The target is a DUF6292 domain-containing protein from Labedaea rhizosphaerae: MTAIRPHFATALNGDSTALRALTRYVHRVGEGLGVGPESTWCELGDEPTAYVALEQHRGRNDMALVWDVRHGWAAVVETHSGEDMLVLAYFGPDPLPVSADVVAFTKRVLAGEPAGQLDPPVCAPADFGRLRQFI

The starting binder is a nanobody, numbered sequentially along its chain: QVQLVESGGGLVQAGGSLRLSCAASGFIYRIYEAHWYRQAPGKEREWVAAINFFLDKTHYADSVKGRFTISRDNAKNTVYLQMNSLKPEDTAVYYCNVWISGAGSSTSEYWGQGTQVTVSS

This is the structural model for those sequences.
């Protein structure tokens, strides 16, 4: 088993604390969008990821936010086939923006307004110490 | 008052199986997410498995994939951990951790007191 990247786990005092901190951060983003915590999901593994199910649709496709350490936040649609996610926009190169900025980004994407960027960002290593408030 | 009761721990020989239960009561809302954690003597608590009740998602630590299964019974507000092919390395106190919907806030996290699992060679 490959250890969780030391930067993420070390900044948050180990795997169990890191998962709980990420979960609470993601809950805060959902809260700003009117999405309950039951519609959020976080995973640890080789790289941490997160998912927020949104209530909105693009046609018959469900909308969501996804997050990982390499690309940060992205707004996506799940296609009708259920096999693919199509990225509508990436937030940008900051992988851990304050939750209010993620909320504002998401609201613009949901409104069909220009937001973030289409190309996958090259994210600098995140300052996971920013998540300590969620411990 | 929310209460969590873990059960199903005990002593088992390597290769054996146990099923842990975590029954939650004392609330008017429902569990939306649950986790199992474990802590062996002299070690830090580690995460084992998770389930989301609404998104139908599960996730496992690599050390238990293929051997452990997390599941739920919504009618009983109960979370289970089926542990198969147990190894001495699985010896630990197992804790359930649940997240319950609350009015307004999303921060309702609760822990059980733990149940001992001991796997002998």

The target site had a helical side, including Ser16, Leu19, Arg20, Thr23, Arg24 and His27, then a loop containing Pro37, Glu38 and Ser39, and strands bearing Thr40, Trp41, Glu43 and Tyr51. The nanobody's CDR3 and framework covered the helical side, while CDR1 and CDR2 reached the loop and strands. Every structure and effect on binding here came from computation, not measurement.

The first variant, Y32R with E33T in CDR1, was predicted to impair binding severely. Binder Tyr32 had rested against the target's His27, Pro37 and Glu38, and binder Glu33 against target Trp41. The variant could not be placed reliably, perhaps because arginine replaced a ring poorly or threonine was too short. The starting design remained the running best.

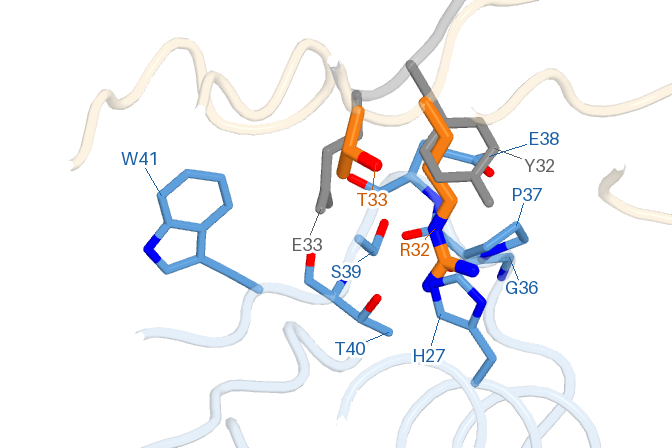
Y32R and E33T overlaid on the earlier pose near target His27, Pro37, Glu38 and Trp41, with old side chains gray, new ones orange and target residues blue. Dashes in these pictures mark polar contacts in a single prediction; the description keeps to bonds found in a majority of the models.

T58Y in CDR2 with S106N in CDR3 was computed to be unfavorable. Binder Thr58 had only grazed target Trp41 and Glu43, and Ser106 had no lasting partner. Those sparse contacts did not explain why the pose became uncertain.

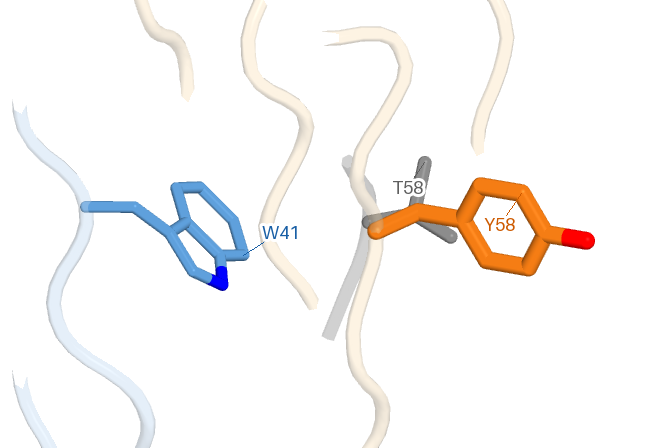
T58Y beside target Trp41.

Combining T58Q with S101R in CDR3 was predicted to impair binding greatly. Binder Thr58 and Ser101 both sat at the margin, the serine brushing target Glu38. Arginine might have complemented that acid, but no dependable pose emerged, possibly because the longer side chains lacked room.

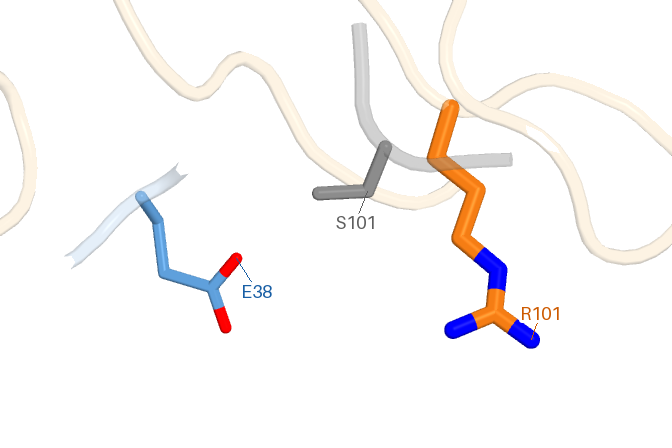
S101R near target Glu38, overlaid on the earlier pose.

Y32F with F54K in CDR2 was predicted to improve binding, and became the running best. Binder Phe32 kept the tyrosine's contacts with target His27, Pro37 and Glu38, so the hydroxyl appeared dispensable. Binder Lys54 lay against target Glu38, as the phenylalanine had, and added a hydrogen bond to Ser39. A flexible, positive side chain plausibly suited this polar, acidic loop, though neither swap was tested alone.

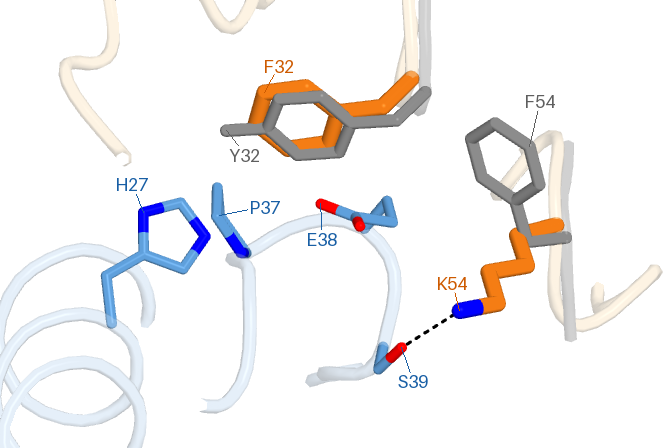
Y32F and F54K with target His27, Pro37, Glu38 and Ser39.

The next pair, K57G in CDR2 and S105G in CDR3, was computed to be highly unfavorable. Binder Lys57 had leaned on target Trp41, while Ser105 had no regular contact. Glycine removed the lysine's hydrocarbon stem and could have loosened both loops, which may be why the pose was no longer well defined.

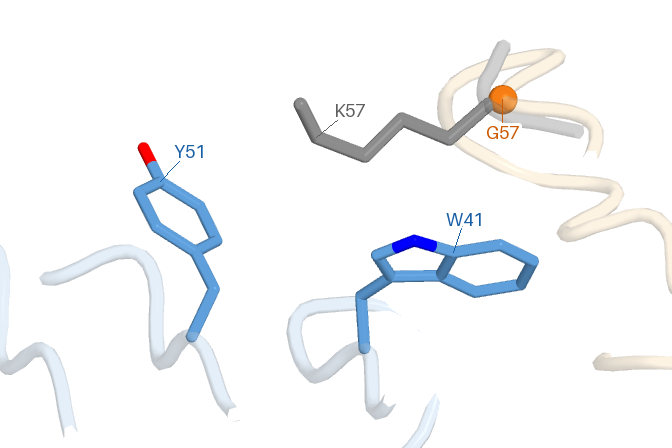
K57G by target Trp41 and Tyr51, overlaid on the earlier pose.

H59K in CDR2 with S101V was predicted to impair binding sharply. Binder His59 had met target Trp41 and Glu43, and Ser101 had skimmed Pro37 and Glu38. No trustworthy placement remained. Losing the flat histidine ring or crowding the target loop with branched valine could each have contributed.

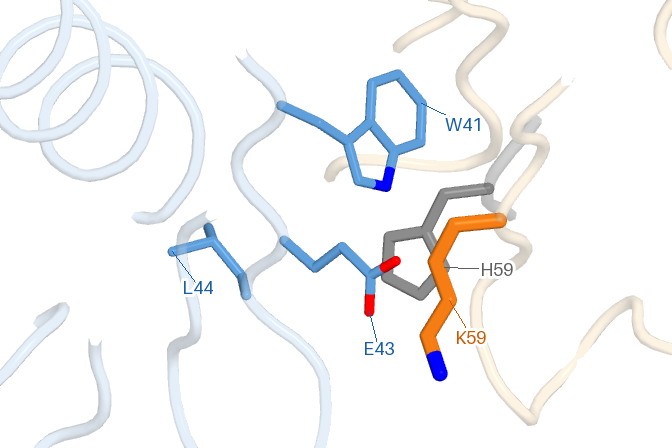
H59K near target Trp41, Glu43 and Leu44.

Within CDR3, W99Q with E109Y was computed to be strongly unfavorable. Binder Trp99 had covered target Thr23, Arg24 and His27, and binder Glu109 had formed salt bridges with Arg20 and Arg24. Giving up a broad aromatic surface and a complementary charge together probably left little to hold the helix, and the binding position became unclear.

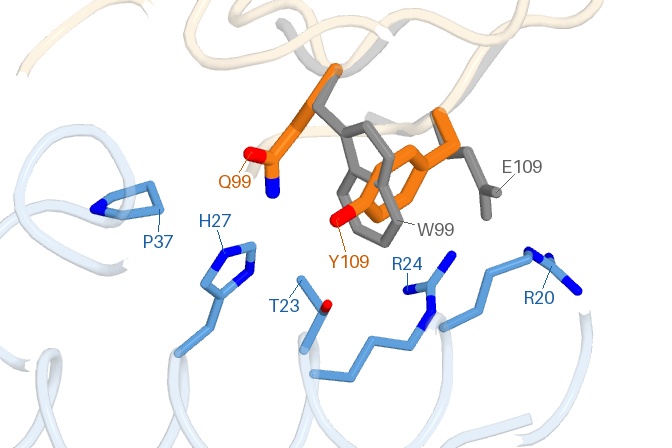
W99Q and E109Y overlaid on the earlier pose by target Arg20, Thr23, Arg24 and His27.

Also in CDR3, A103E with T107A was computed to be favorable, and both swaps joined the running best. Binder position 103 had no consistent target contact before or after. Thr107 had only brushed target His27 and Pro37, whereas Ala107 settled against Pro37, perhaps because a smaller side chain could approach more closely. Elsewhere, binder His59 lost its contact with target Trp41.

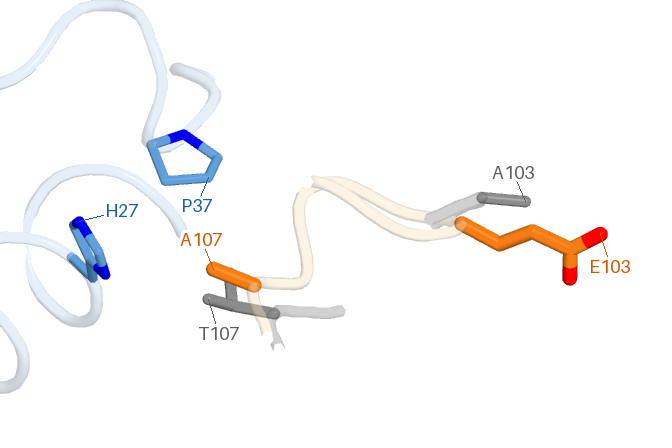
T107A and A103E, with target His27 and Pro37.

A large predicted impairment of binding followed H35Y in CDR1 with E109K. Binder His35 had been just within reach of target Leu19, while Glu109 paired with target Arg20 and Arg24. Lysine would face those arginines with a like charge, a likely reason no convincing pose formed, although the bulkier tyrosine may also have interfered.

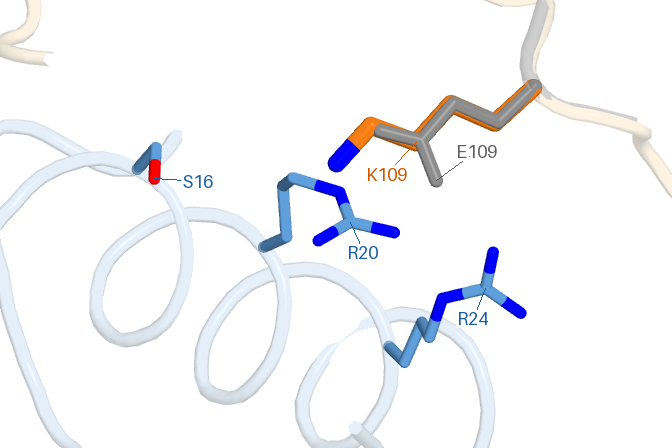
E109K overlaid on the earlier pose near target Ser16, Arg20 and Arg24.

I51A with L55P, both in CDR2, was predicted to impair binding heavily. Binder Ile51 had hardly reached target Trp41, but Leu55 had nestled against Ser39, Thr40 and Tyr51. The variant's position was unresolved. Proline would shorten that hydrophobic contact and constrain the backbone, and alanine might have weakened the loop's internal support.

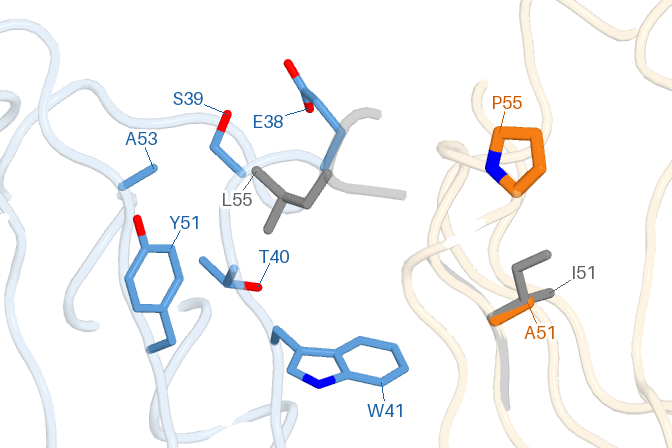
L55P and I51A overlaid on the earlier pose by target Ser39, Thr40, Trp41 and Tyr51.

For N52G with K54S in CDR2, the computed effect was very unfavorable. Binder Asn52 had hydrogen-bonded to the target backbone at Glu38 and Thr40 while touching Trp41, and Lys54 had bonded to Ser39. Glycine has no amide side chain and serine has little reach, so the loss of a reliable pose may have reflected the loss of these bonds.

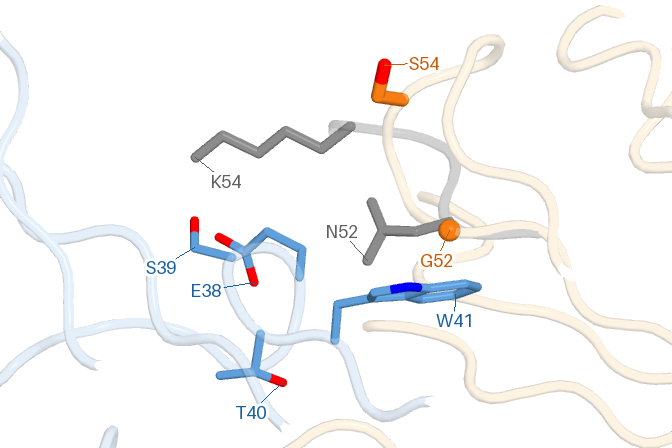
N52G and K54S overlaid on the earlier pose along target Glu38, Ser39, Thr40 and Trp41.

K57G returned alongside T58I and was predicted to impair binding severely. In the running best, binder Lys57 lay against target Trp41 and Tyr51, with Thr58 only skirting Trp41. The pose was again uncertain, consistent with those rings needing cover that a more hydrophobic neighbor could not supply.

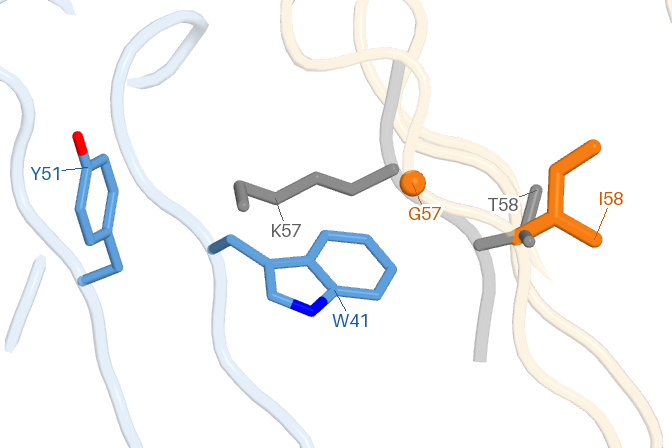
K57G and T58I near target Trp41 and Tyr51.

H35V with K57S was computed to be markedly unfavorable. Binder His35 had made only glancing contact with target Leu19, whereas Lys57 spanned Trp41 and Tyr51. No firm placement was found. As with glycine, the shortness of serine offered a plausible explanation, though a role for the valine could not be excluded.

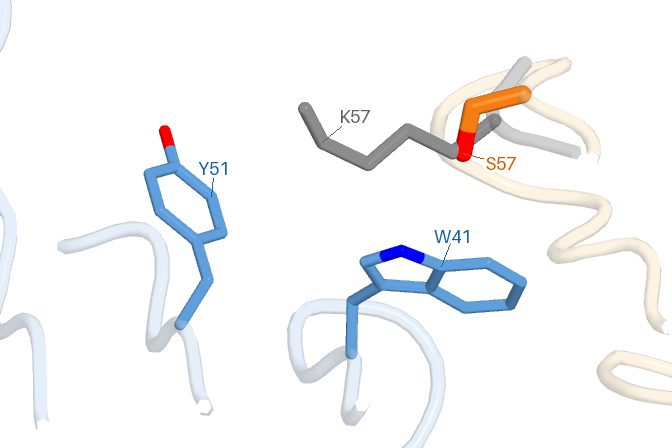
K57S beside target Trp41 and Tyr51, overlaid on the earlier pose.

Pairing F32W with N52S was predicted to impair binding greatly, and left the pose in doubt. Binder Phe32 had fitted against target His27, Pro37 and Glu38, where tryptophan may have been too large. Serine, for its part, probably could not bridge the target backbone at Glu38 and Thr40 as binder Asn52 had.

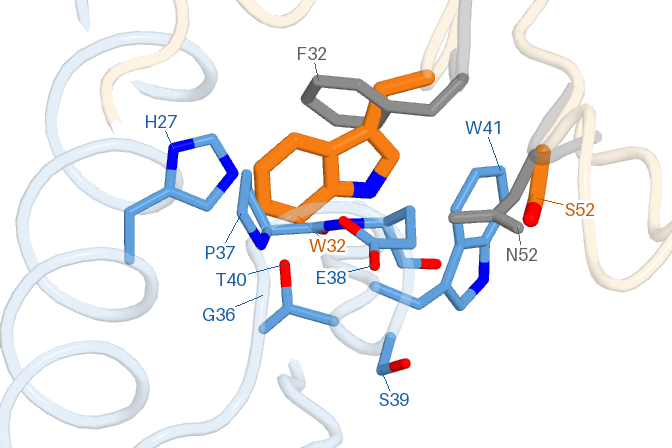
F32W and N52S overlaid on the earlier pose near target His27, Pro37, Glu38 and Thr40.

N52K with K54R was computed to be strongly unfavorable. Binder Asn52 and Lys54 had hydrogen-bonded along target Glu38, Ser39 and Thr40, and their replacements yielded no credible pose. Since smaller residues at 52 had fared similarly, the amide's particular geometry seemed more important than extra positive charge near the target's acid.

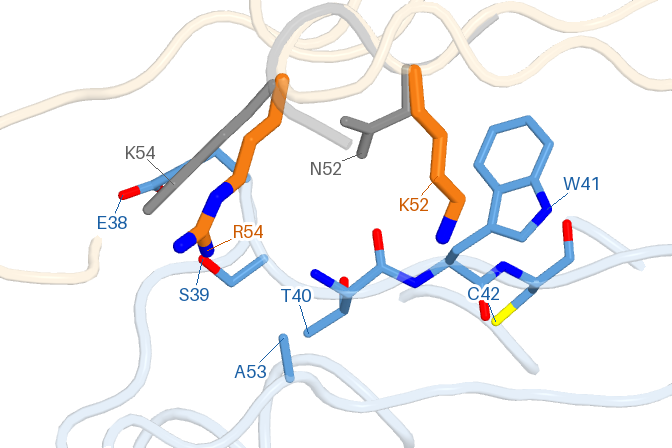
N52K and K54R overlaid on the earlier pose along target Glu38, Ser39, Thr40 and Trp41.

R30P in CDR1 with A107S was predicted to improve binding, and was carried forward. Neither residue at binder position 30 engaged the target consistently. Ser107 kept the alanine's contact with target Pro37 and also touched and hydrogen-bonded to His27. Serine may have provided a hydroxyl without threonine's bulk, though proline could also have helped by stiffening CDR1.

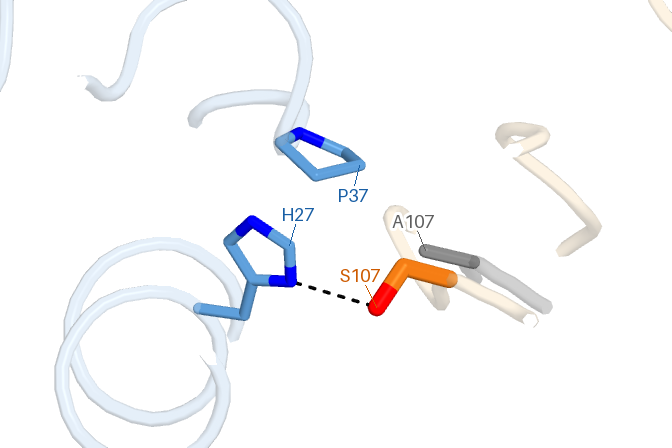
A107S with target His27 and Pro37.

S101R with S105L was predicted to impair binding badly. Binder Ser101 had by now been resting on target Pro37, and Ser105 on Glu31. Arg101 made a salt bridge with target Glu38, and Leu105 reached Glu31, Gly34 and Val35. However, the pose shifted, separating binder Trp47 from target Leu19, Leu55 from Thr40 and Lys57 from Tyr51. The local gains apparently cost more than they returned.

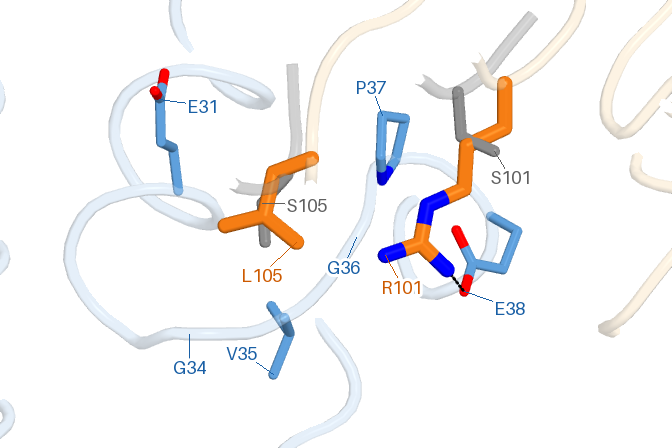
S101R and S105L near target Glu31, Gly34, Val35 and Glu38.

The best design overall carried Y32F, F54K, A103E, T107S (by way of alanine) and R30P. It was predicted to bind far better than the start, with a confidently modelled interface.

Its sequence was: QVQLVESGGGLVQAGGSLRLSCAASGFIYPIFEAHWYRQAPGKEREWVAAINFKLDKTHYADSVKGRFTISRDNAKNTVYLQMNSLKPEDTAVYYCNVWISGEGSSSSEYWGQGTQVTVSS

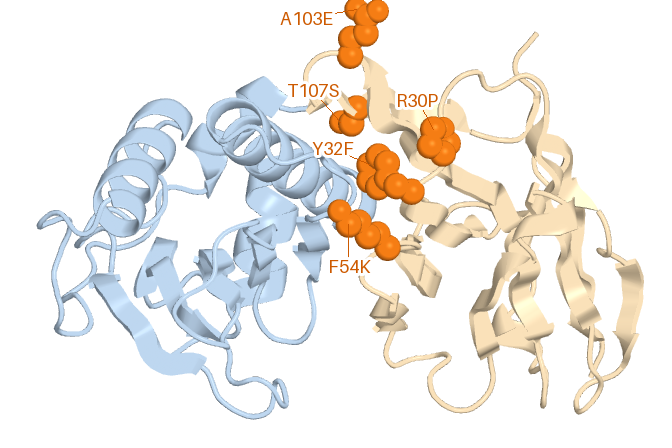
The final complex, with the target pale blue, the binder pale orange and side chains that differ from the start as orange spheres.

Because swaps always came in pairs, the preferences at single positions were inferences. On the target's helical side, the predictions favored a broad aromatic at binder 99 over Thr23, Arg24 and His27, and an acid at 109 facing Arg20 and Arg24. The binder's framework residues Tyr37, Trp47 and Trp111 met target Ser16, Leu19 and Arg20, but were never varied. Around target His27 and Pro37, the favored arrangement was a single aromatic ring at binder 32 and a small hydrogen-bonding residue at 107.

Along the target's loop and strands, the predictions favored asparagine at binder 52 for the backbone of Glu38 and Thr40, lysine at 54 for Ser39, leucine at 55 against Tyr51, and a long side chain at 57 across Trp41 and Tyr51. They disfavored variants that shortened these CDR2 residues, replaced Asn52, removed the acid at 109 or enlarged Ser101, even when a new salt bridge resulted.